# Fitting a nanobody to NrdH-redoxin

The surface this nanobody covers on NrdH-redoxin, from Mycobacterium avium complex, consists of two strands, the turn joining them and a neighbouring helix. It mixes hydrophobic side chains with polar and charged ones.

Target sequence: MAPLIVKLYSLPGSQCPGCKATKREFSHPKKRHIPYEEIRLDTTPGAVDYVKSLGYVQSPVVVVDYGDGVTLSWSGHQPTKIDQLRATLSETLSD

Starting nanobody: EVQLVESGGGVVQPGGSLRLSCVASRITVATPIMAWYRQTPGNQRDWLATIFDPDQINYADSVKGRFTVSRDNAKNTVYLQMNSLRPEDTALYYCRDVIRNYWGQGTLVTVSS

Backbone model:
Amino acid sequence: MAPLIVKLYSLPGSQCPGCKATKREFSHPKKRHIPYEEIRLDTTPGAVDYVKSLGYVQSPVVVVDYGDGVTLSWSGHQPTKIDQLRATLSETLSD
Amino acid sequence: EVQLVESGGGVVQPGGSLRLSCVASRITVATPIMAWYRQTPGNQRDWLATIFDPDQINYADSVKGRFTVSRDNAKNTVYLQMNSLRPEDTALYYCRDVIRNYWGQGTLVTVSS
């Protein structure tokens, strides 16, 4: 099983309510934690161009790398996609 | 345990079409992330497309507009519709259960004039 890599492209929470909500779900105290790398769009060279190349114009952008060319991404706060990601992580840890 | 069986390969002329199938035998567990790859002798497997349940499909640039992935969950089957085939599409085609990292044995597609 290849390890999952989760990246969160974000803005400060005062500018991005969806970023705040997504981080809260990733680190929810009563749910399985989703480890992630935060990449700030406002301070990271190239990050804005990268998420635009994926077709996104709003934050946050989540990129999940499953290895071997398989990636999943989305923009905005999407609780259903986060729940599915958490379920996937639970399956990989049963190894 | 998941077993993946690809089928639908064959010989076709350039510009032709083929539809590949990937049947998963595991009854009790959905396969929410399935991917298609191809491989030519002496080369690494090339990623072509991924279908994420419920509704997201990603394609490699080399096949966008020509290949289409679809799914029939009642049959535990993922399909790869290949249109406008070219000689460079000649390869062994594999499906993969991405979460469990299982691979099929492959189905051969030959595109020759």

Both chains are numbered sequentially, without an antibody scheme. Every structure and binding outcome here is a computer prediction, and none has been measured.

Initially, the binder's I33, T50, F52 and V98 cover the strands around target Y66 and V70. Binder Y37, W47 and R96 meet the turn at target D68 and G69, while binder I99 and R100 face the helix. The starting nanobody is the first running best.

## 1. P54G

Does P54G strengthen, weaken or preserve predicted binding?

It strengthens it, by this estimate. In CDR2, proline and glycine alike only graze target Q84, though binder I99 gains a contact with target Y66. Glycine permits backbone angles that proline forbids, so the loop may settle more comfortably, but the local contacts do not explain the gain. P54G is carried forward.

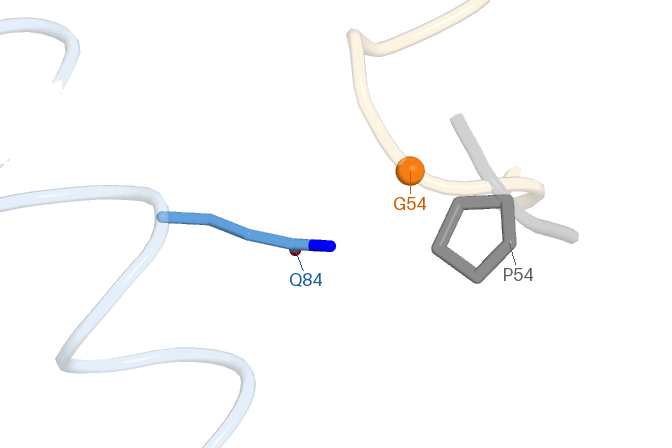
P54G beside target Q84, with the old side chain gray, the new one orange and target residues blue. Throughout, dashed lines are the polar contacts of just the one model drawn; the text goes by what most predictions agree on, which may be fewer bonds.

## 2. R96G

Which ranks higher in predicted binding, R96G or the running best?

The running best does, by far. R96 in CDR3 lies against target D68 and forms a salt bridge with it. Glycine offers neither charge nor reach, and the candidate has no reliable modelled pose. This suggests that the pairing anchors the binder at the turn, and R96 stays.

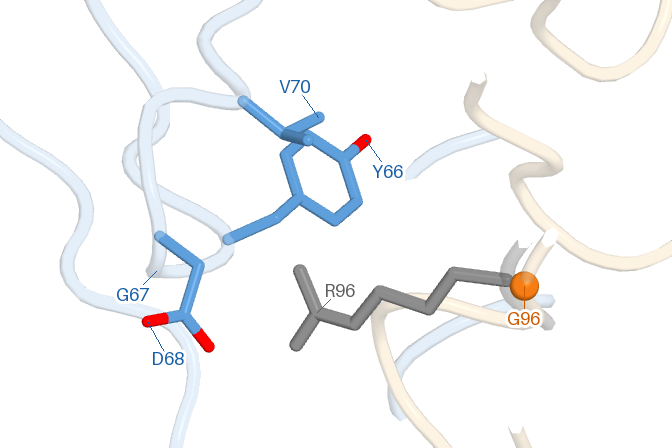
R96G laid onto the earlier design's pose, near target Y66, G67, D68 and V70.

## 3. N58T+I99V

Is N58T+I99V predicted to lose affinity?

No, it gains predicted affinity. In CDR2, N58 hydrogen-bonds to the backbone of target T71, which T58 merely brushes. In CDR3, I99 touches target M1, Y66 and T88, while the shorter valine keeps only M1. Fewer contacts do not readily explain an improvement; relief of crowding is possible, but neither edit can be credited alone. Both enter the running best.

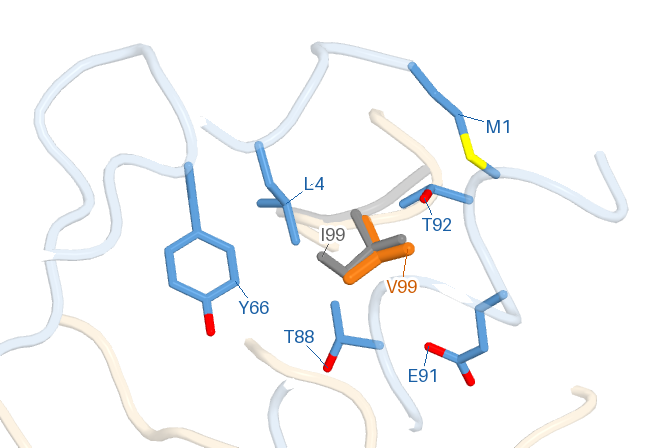
I99V among target M1, Y66, T88 and E91.

## 4. F52Q+T58N

Is F52Q+T58N expected to keep, gain or lose binding?

It is expected to lose a great deal. F52 in CDR2 rests on target Y66, V70 and L72, a hydrophobic patch that polar glutamine probably covers poorly. T58N restores the original residue beside target T71. The candidate cannot be placed with confidence, the two effects are not separated, and both edits are dropped.

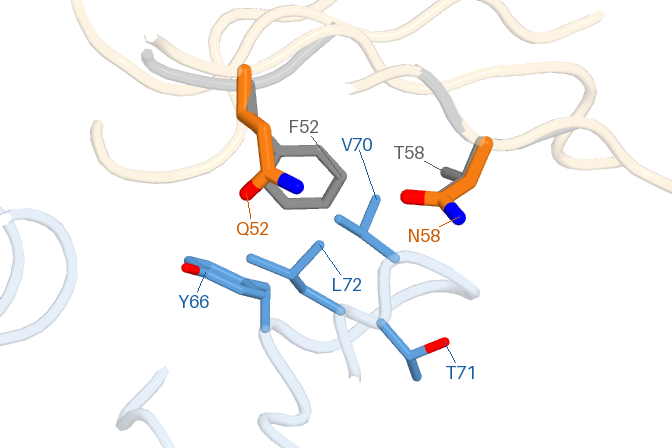
F52Q+T58N laid onto the earlier design's pose, with target Y66, V70, T71 and L72.

## 5. D53N+Q56D

What is your best estimate for D53N+Q56D: stronger, weaker or unchanged binding?

Much stronger, by this prediction. In CDR2, D53 scarcely reaches target Q84 and T88, whereas N53 hydrogen-bonds to the Q84 backbone and to T88. Its amide can donate hydrogen bonds, which a charged aspartate cannot.

Binder position 56 keeps its contact with target L72 and trades a hydrogen bond to target K81 for a salt bridge. Both edits plausibly suit the helix, although their shares of the gain are unknown. Both are carried forward.

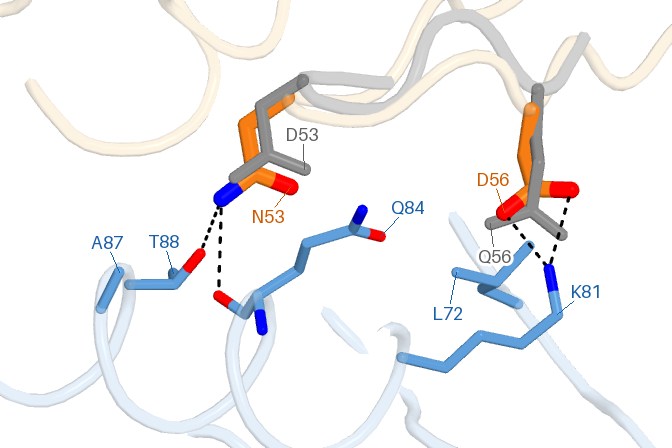
D53N+Q56D with target L72, K81, Q84 and T88.

## 6. D56L+R96Y

Set D56L+R96Y against the running best: which binds more strongly?

The running best is predicted to bind far more strongly. The edits remove two salt bridges, from binder D56 to target K81 and from binder R96 to target D68. The nanobody adopts a different pose, with L56 against target Y50 and Y96 lacking a stable partner. Losing both charge pairs may release the original orientation. Neither edit is kept.

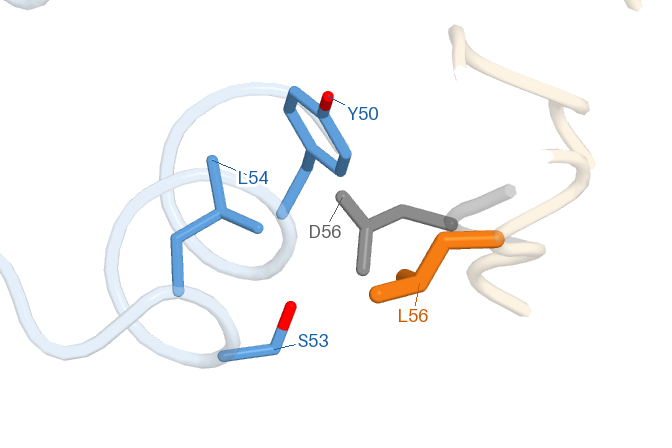
D56L near target Y50, S53 and L54, with the old binder laid onto the new pose.

## 7. V29Y+R96H

Does V29Y+R96H lose affinity for the target?

Yes, predicted affinity falls steeply. V29 in CDR1 touches target E91 and binder R96 pairs with target D68, but neither replacement holds a lasting contact. Binder Y37, W47 and V98 also let go of target D68, G69 and V70, respectively. Histidine, shorter and mostly neutral, is probably a poor substitute for arginine, though the tyrosine may also cost something. Both edits are discarded.

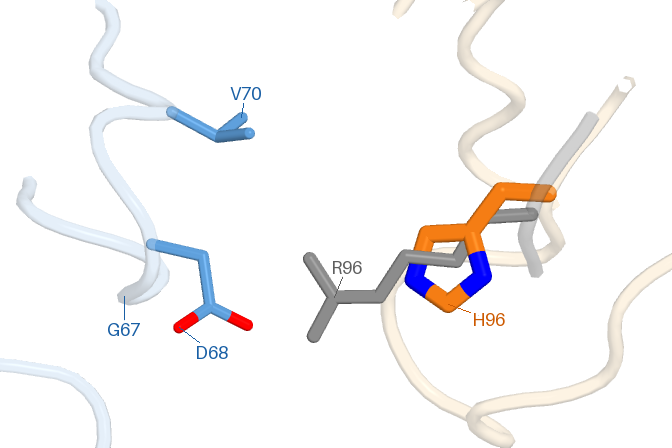
R96H beside target G67, D68 and V70.

## 8. V99L

Should we expect V99L to keep, gain or lose binding?

A large loss is expected. V99 touches only target M1, while leucine also reaches target Y66, T88, E91 and T92, and binder R100 adds a salt bridge to target D95. These extra contacts do not account for the result. The site may favor a compact side chain, which would agree with candidate 3. Valine stays.

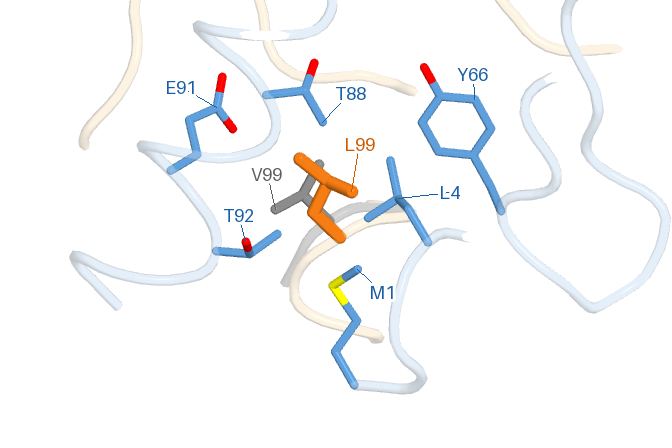
V99L among target M1, Y66, T88, E91 and T92.

## 9. V99I+R100L

Would you estimate that V99I+R100L strengthens, weakens or preserves binding?

It greatly weakens computed binding. Leucine cannot reproduce the salt bridge from CDR3's R100 to target E91. The pose shifts: binder position 99 leaves target M1 for target I39 and a backbone hydrogen bond with target Y9, while L100 meets target A47. Lost charge and added bulk could both contribute, and the running best stands.

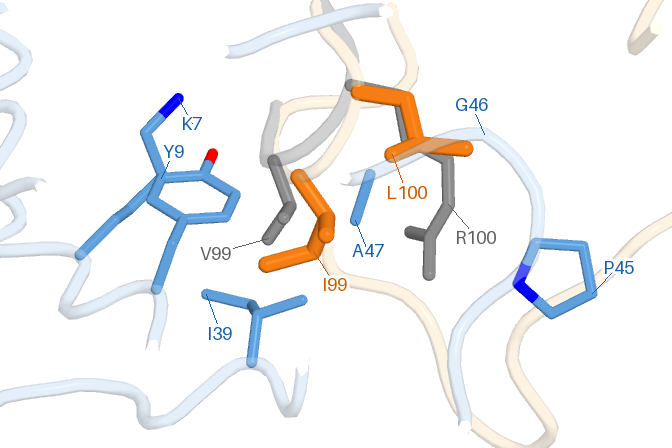
V99I+R100L near target Y9, I39 and A47, with the old binder laid onto the new pose.

## 10. R96Y+V99S

Between R96Y+V99S and the running best, which binds more strongly?

The prediction heavily favors the running best. Tyrosine removes the positive charge facing target D68, and serine puts a small polar group where valine meets target M1. No dependable pose emerges, so either change in chemistry could be involved. Neither edit is retained.

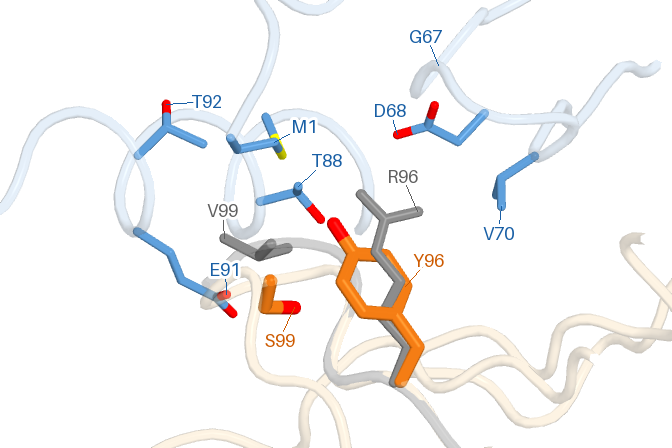
R96Y+V99S laid onto the earlier design's pose, near target M1, D68, T88 and E91.

## 11. R96P

Is affinity lost with R96P?

Yes, the predicted loss is large, and the binder's placement becomes uncertain. Proline removes the salt bridge to target D68 and constrains the backbone. Since flexible glycine also fares badly here, the missing arginine side chain is the simplest shared explanation. R96 remains.

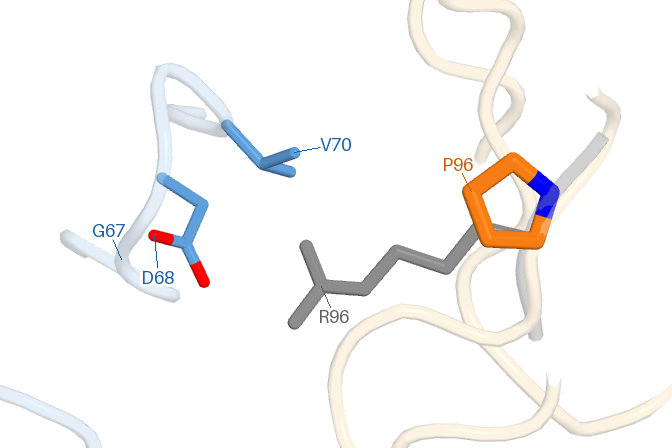
R96P laid onto the earlier design's pose, beside target G67, D68 and V70.

## 12. T50R+G54D

Is T50R+G54D likely to keep, gain or lose binding?

It is predicted to lose heavily. In CDR2, T50 sits against target V70, where a long, charged arginine may be hard to accommodate. G54D adds charge and reduces backbone freedom near target Q84. Without a trustworthy pose, these remain untested explanations. Both edits are set aside.

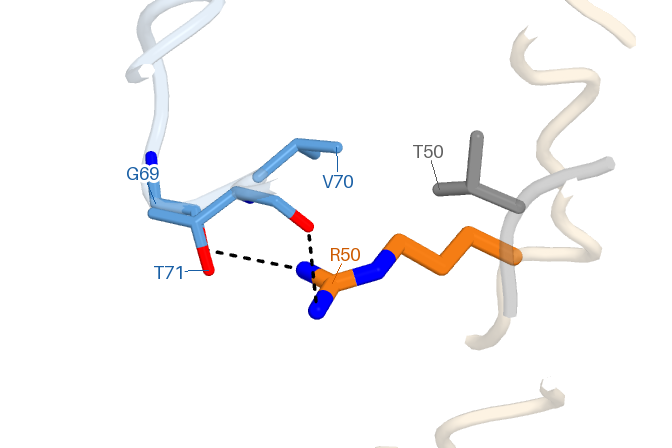
T50R beside target G69, V70 and T71.

## 13. F52W+N53W

By your estimate, does F52W+N53W strengthen, weaken or preserve binding?

It weakens it sharply, by this calculation. W52 adds target V64 and T71 to phenylalanine's contacts. W53 lies against target V64, L72, Q84, L85 and T88 but lacks asparagine's hydrogen bonds. The pose shifts, separating binder I33 from target Y66 and binder W47 from target G69. Together, the larger rings seem to displace the binder, and neither is kept.

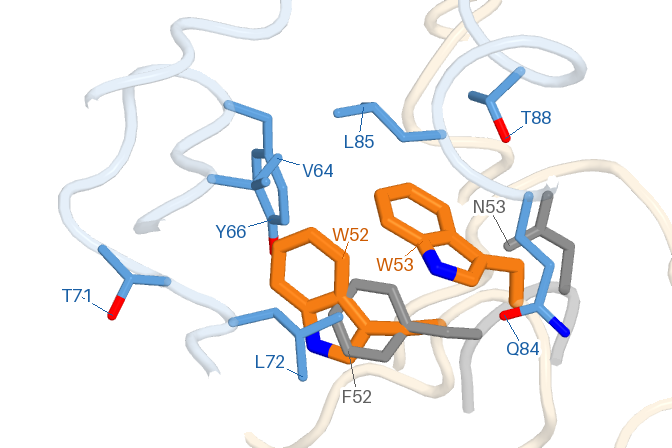
F52W+N53W among target V64, Y66, L72, Q84 and T88.

## 14. N53S+V99Y

How does N53S+V99Y rank against the running best?

It ranks far lower in predicted binding. Serine may be too short to span target Q84 and T88 as N53 does, while tyrosine may crowd valine's place beside target M1. The candidate yields no convincing pose in which to check either idea, and the running best is unchanged.

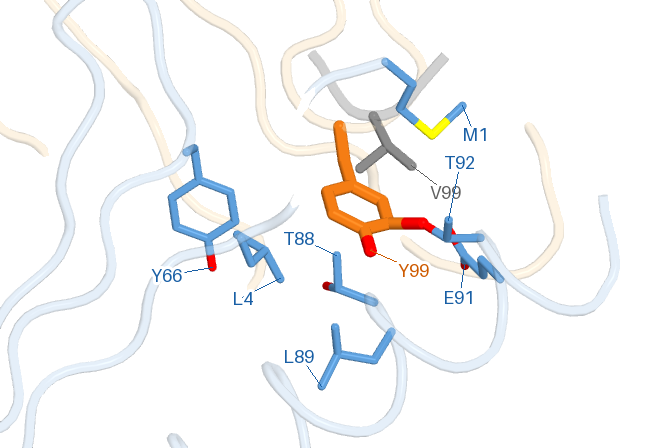
V99Y among target M1, Y66, T88 and T92.

## 15. G54D+D56N

Does the G54D+D56N candidate lose affinity?

Yes, much of its predicted affinity is lost. N56 gives up the salt bridge to target K81 and only skims target L72. D54 hardly reaches target K81 and Q84, and binder N53 loses both hydrogen bonds to the helix.

New hydrogen bonds from binder R96 to the backbone of target Y66 and G67, and a contact between binder W103 and target D68, do not compensate. CDR2's net charge is unchanged, suggesting that charge placement or loop shape matters. Both edits are dropped.

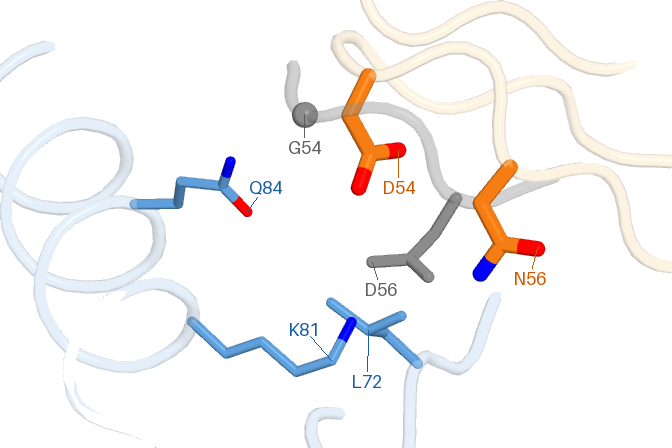
G54D+D56N with target L72, K81 and Q84.

## 16. N53Y

What should we expect of N53Y: binding kept, gained or lost?

A large loss is predicted. Tyrosine leans on target Q84 but makes neither of asparagine's hydrogen bonds, and binder D56 slips off target L72. Added contacts from binder F52 to target T71 and binder V99 to target T88 do not offset this. The single edit suggests that a compact amide suits the helix better than a ring. N53 stays.

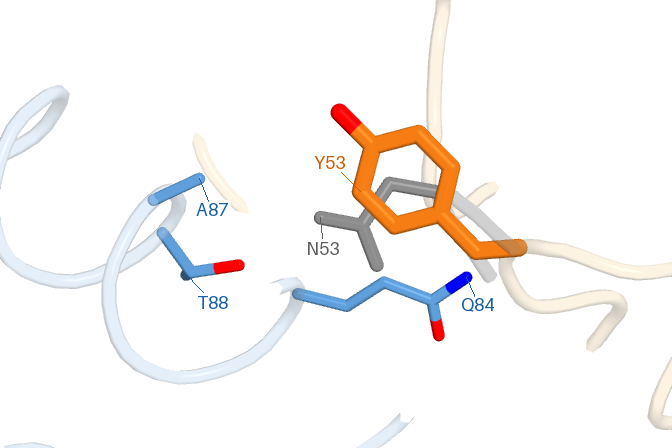
N53Y beside target Q84, A87 and T88.

## 17. D56Q+V98A

Does D56Q+V98A strengthen, weaken or preserve binding, in your estimation?

It greatly weakens predicted binding. Q56 replaces the salt bridge to target K81 with a hydrogen bond and leaves target L72. In CDR3, A98 still touches target V70, with a smaller side chain. Binder N53 loses its bond to the target Q84 backbone, although binder R96 gains bonds to the backbone of target Y66 and G67. Lost charge and reduced hydrophobic bulk may both matter, and neither edit is kept.

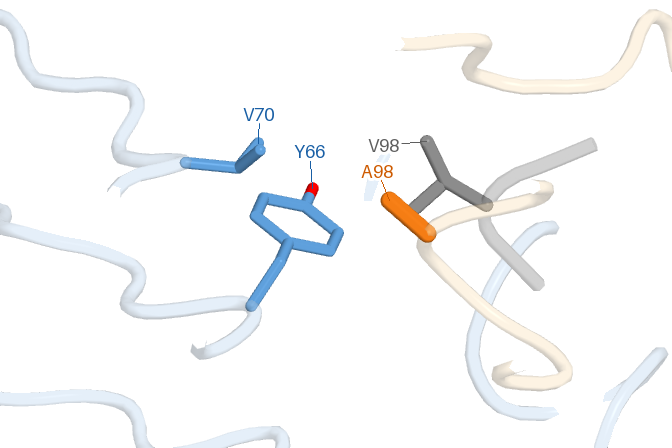
V98A beside target Y66 and V70.

## What this target wants from a binder

The overall best is candidate 5, carrying D53N+P54G+Q56D+N58T+I99V. Its predicted binding is far better than the starting nanobody's, and its interface is modelled with confidence.

Final sequence: EVQLVESGGGVVQPGGSLRLSCVASRITVATPIMAWYRQTPGNQRDWLATIFNGDDITYADSVKGRFTVSRDNAKNTVYLQMNSLRPEDTALYYCRDVVRNYWGQGTLVTVSS

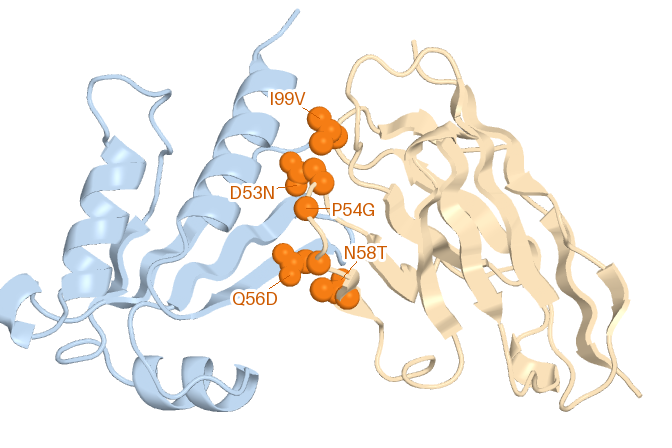
The final complex, with the target pale blue, the binder pale orange and side chains that differ from the start as orange spheres.

The predictions favor a hydrophobic centre bordered by matched charges. Binder F52 covers target Y66, V70 and L72, supported by binder I33, T50 and V98, while framework Y37 and W47 hold the turn. Binder R96, D56 and R100 pair with target D68, K81 and E91, respectively. The case for arginine at 96 is strongest, since the other two charges change only alongside a second edit.

Facing the helix, the predictions favor a hydrogen-bonding asparagine at binder position 53 and glycine over proline at 54. At 99, beside target M1, they favor compact valine. They argue against removing or relocating the paired charges, and against bulkier side chains at 53 or 99, even when these touch more of the target.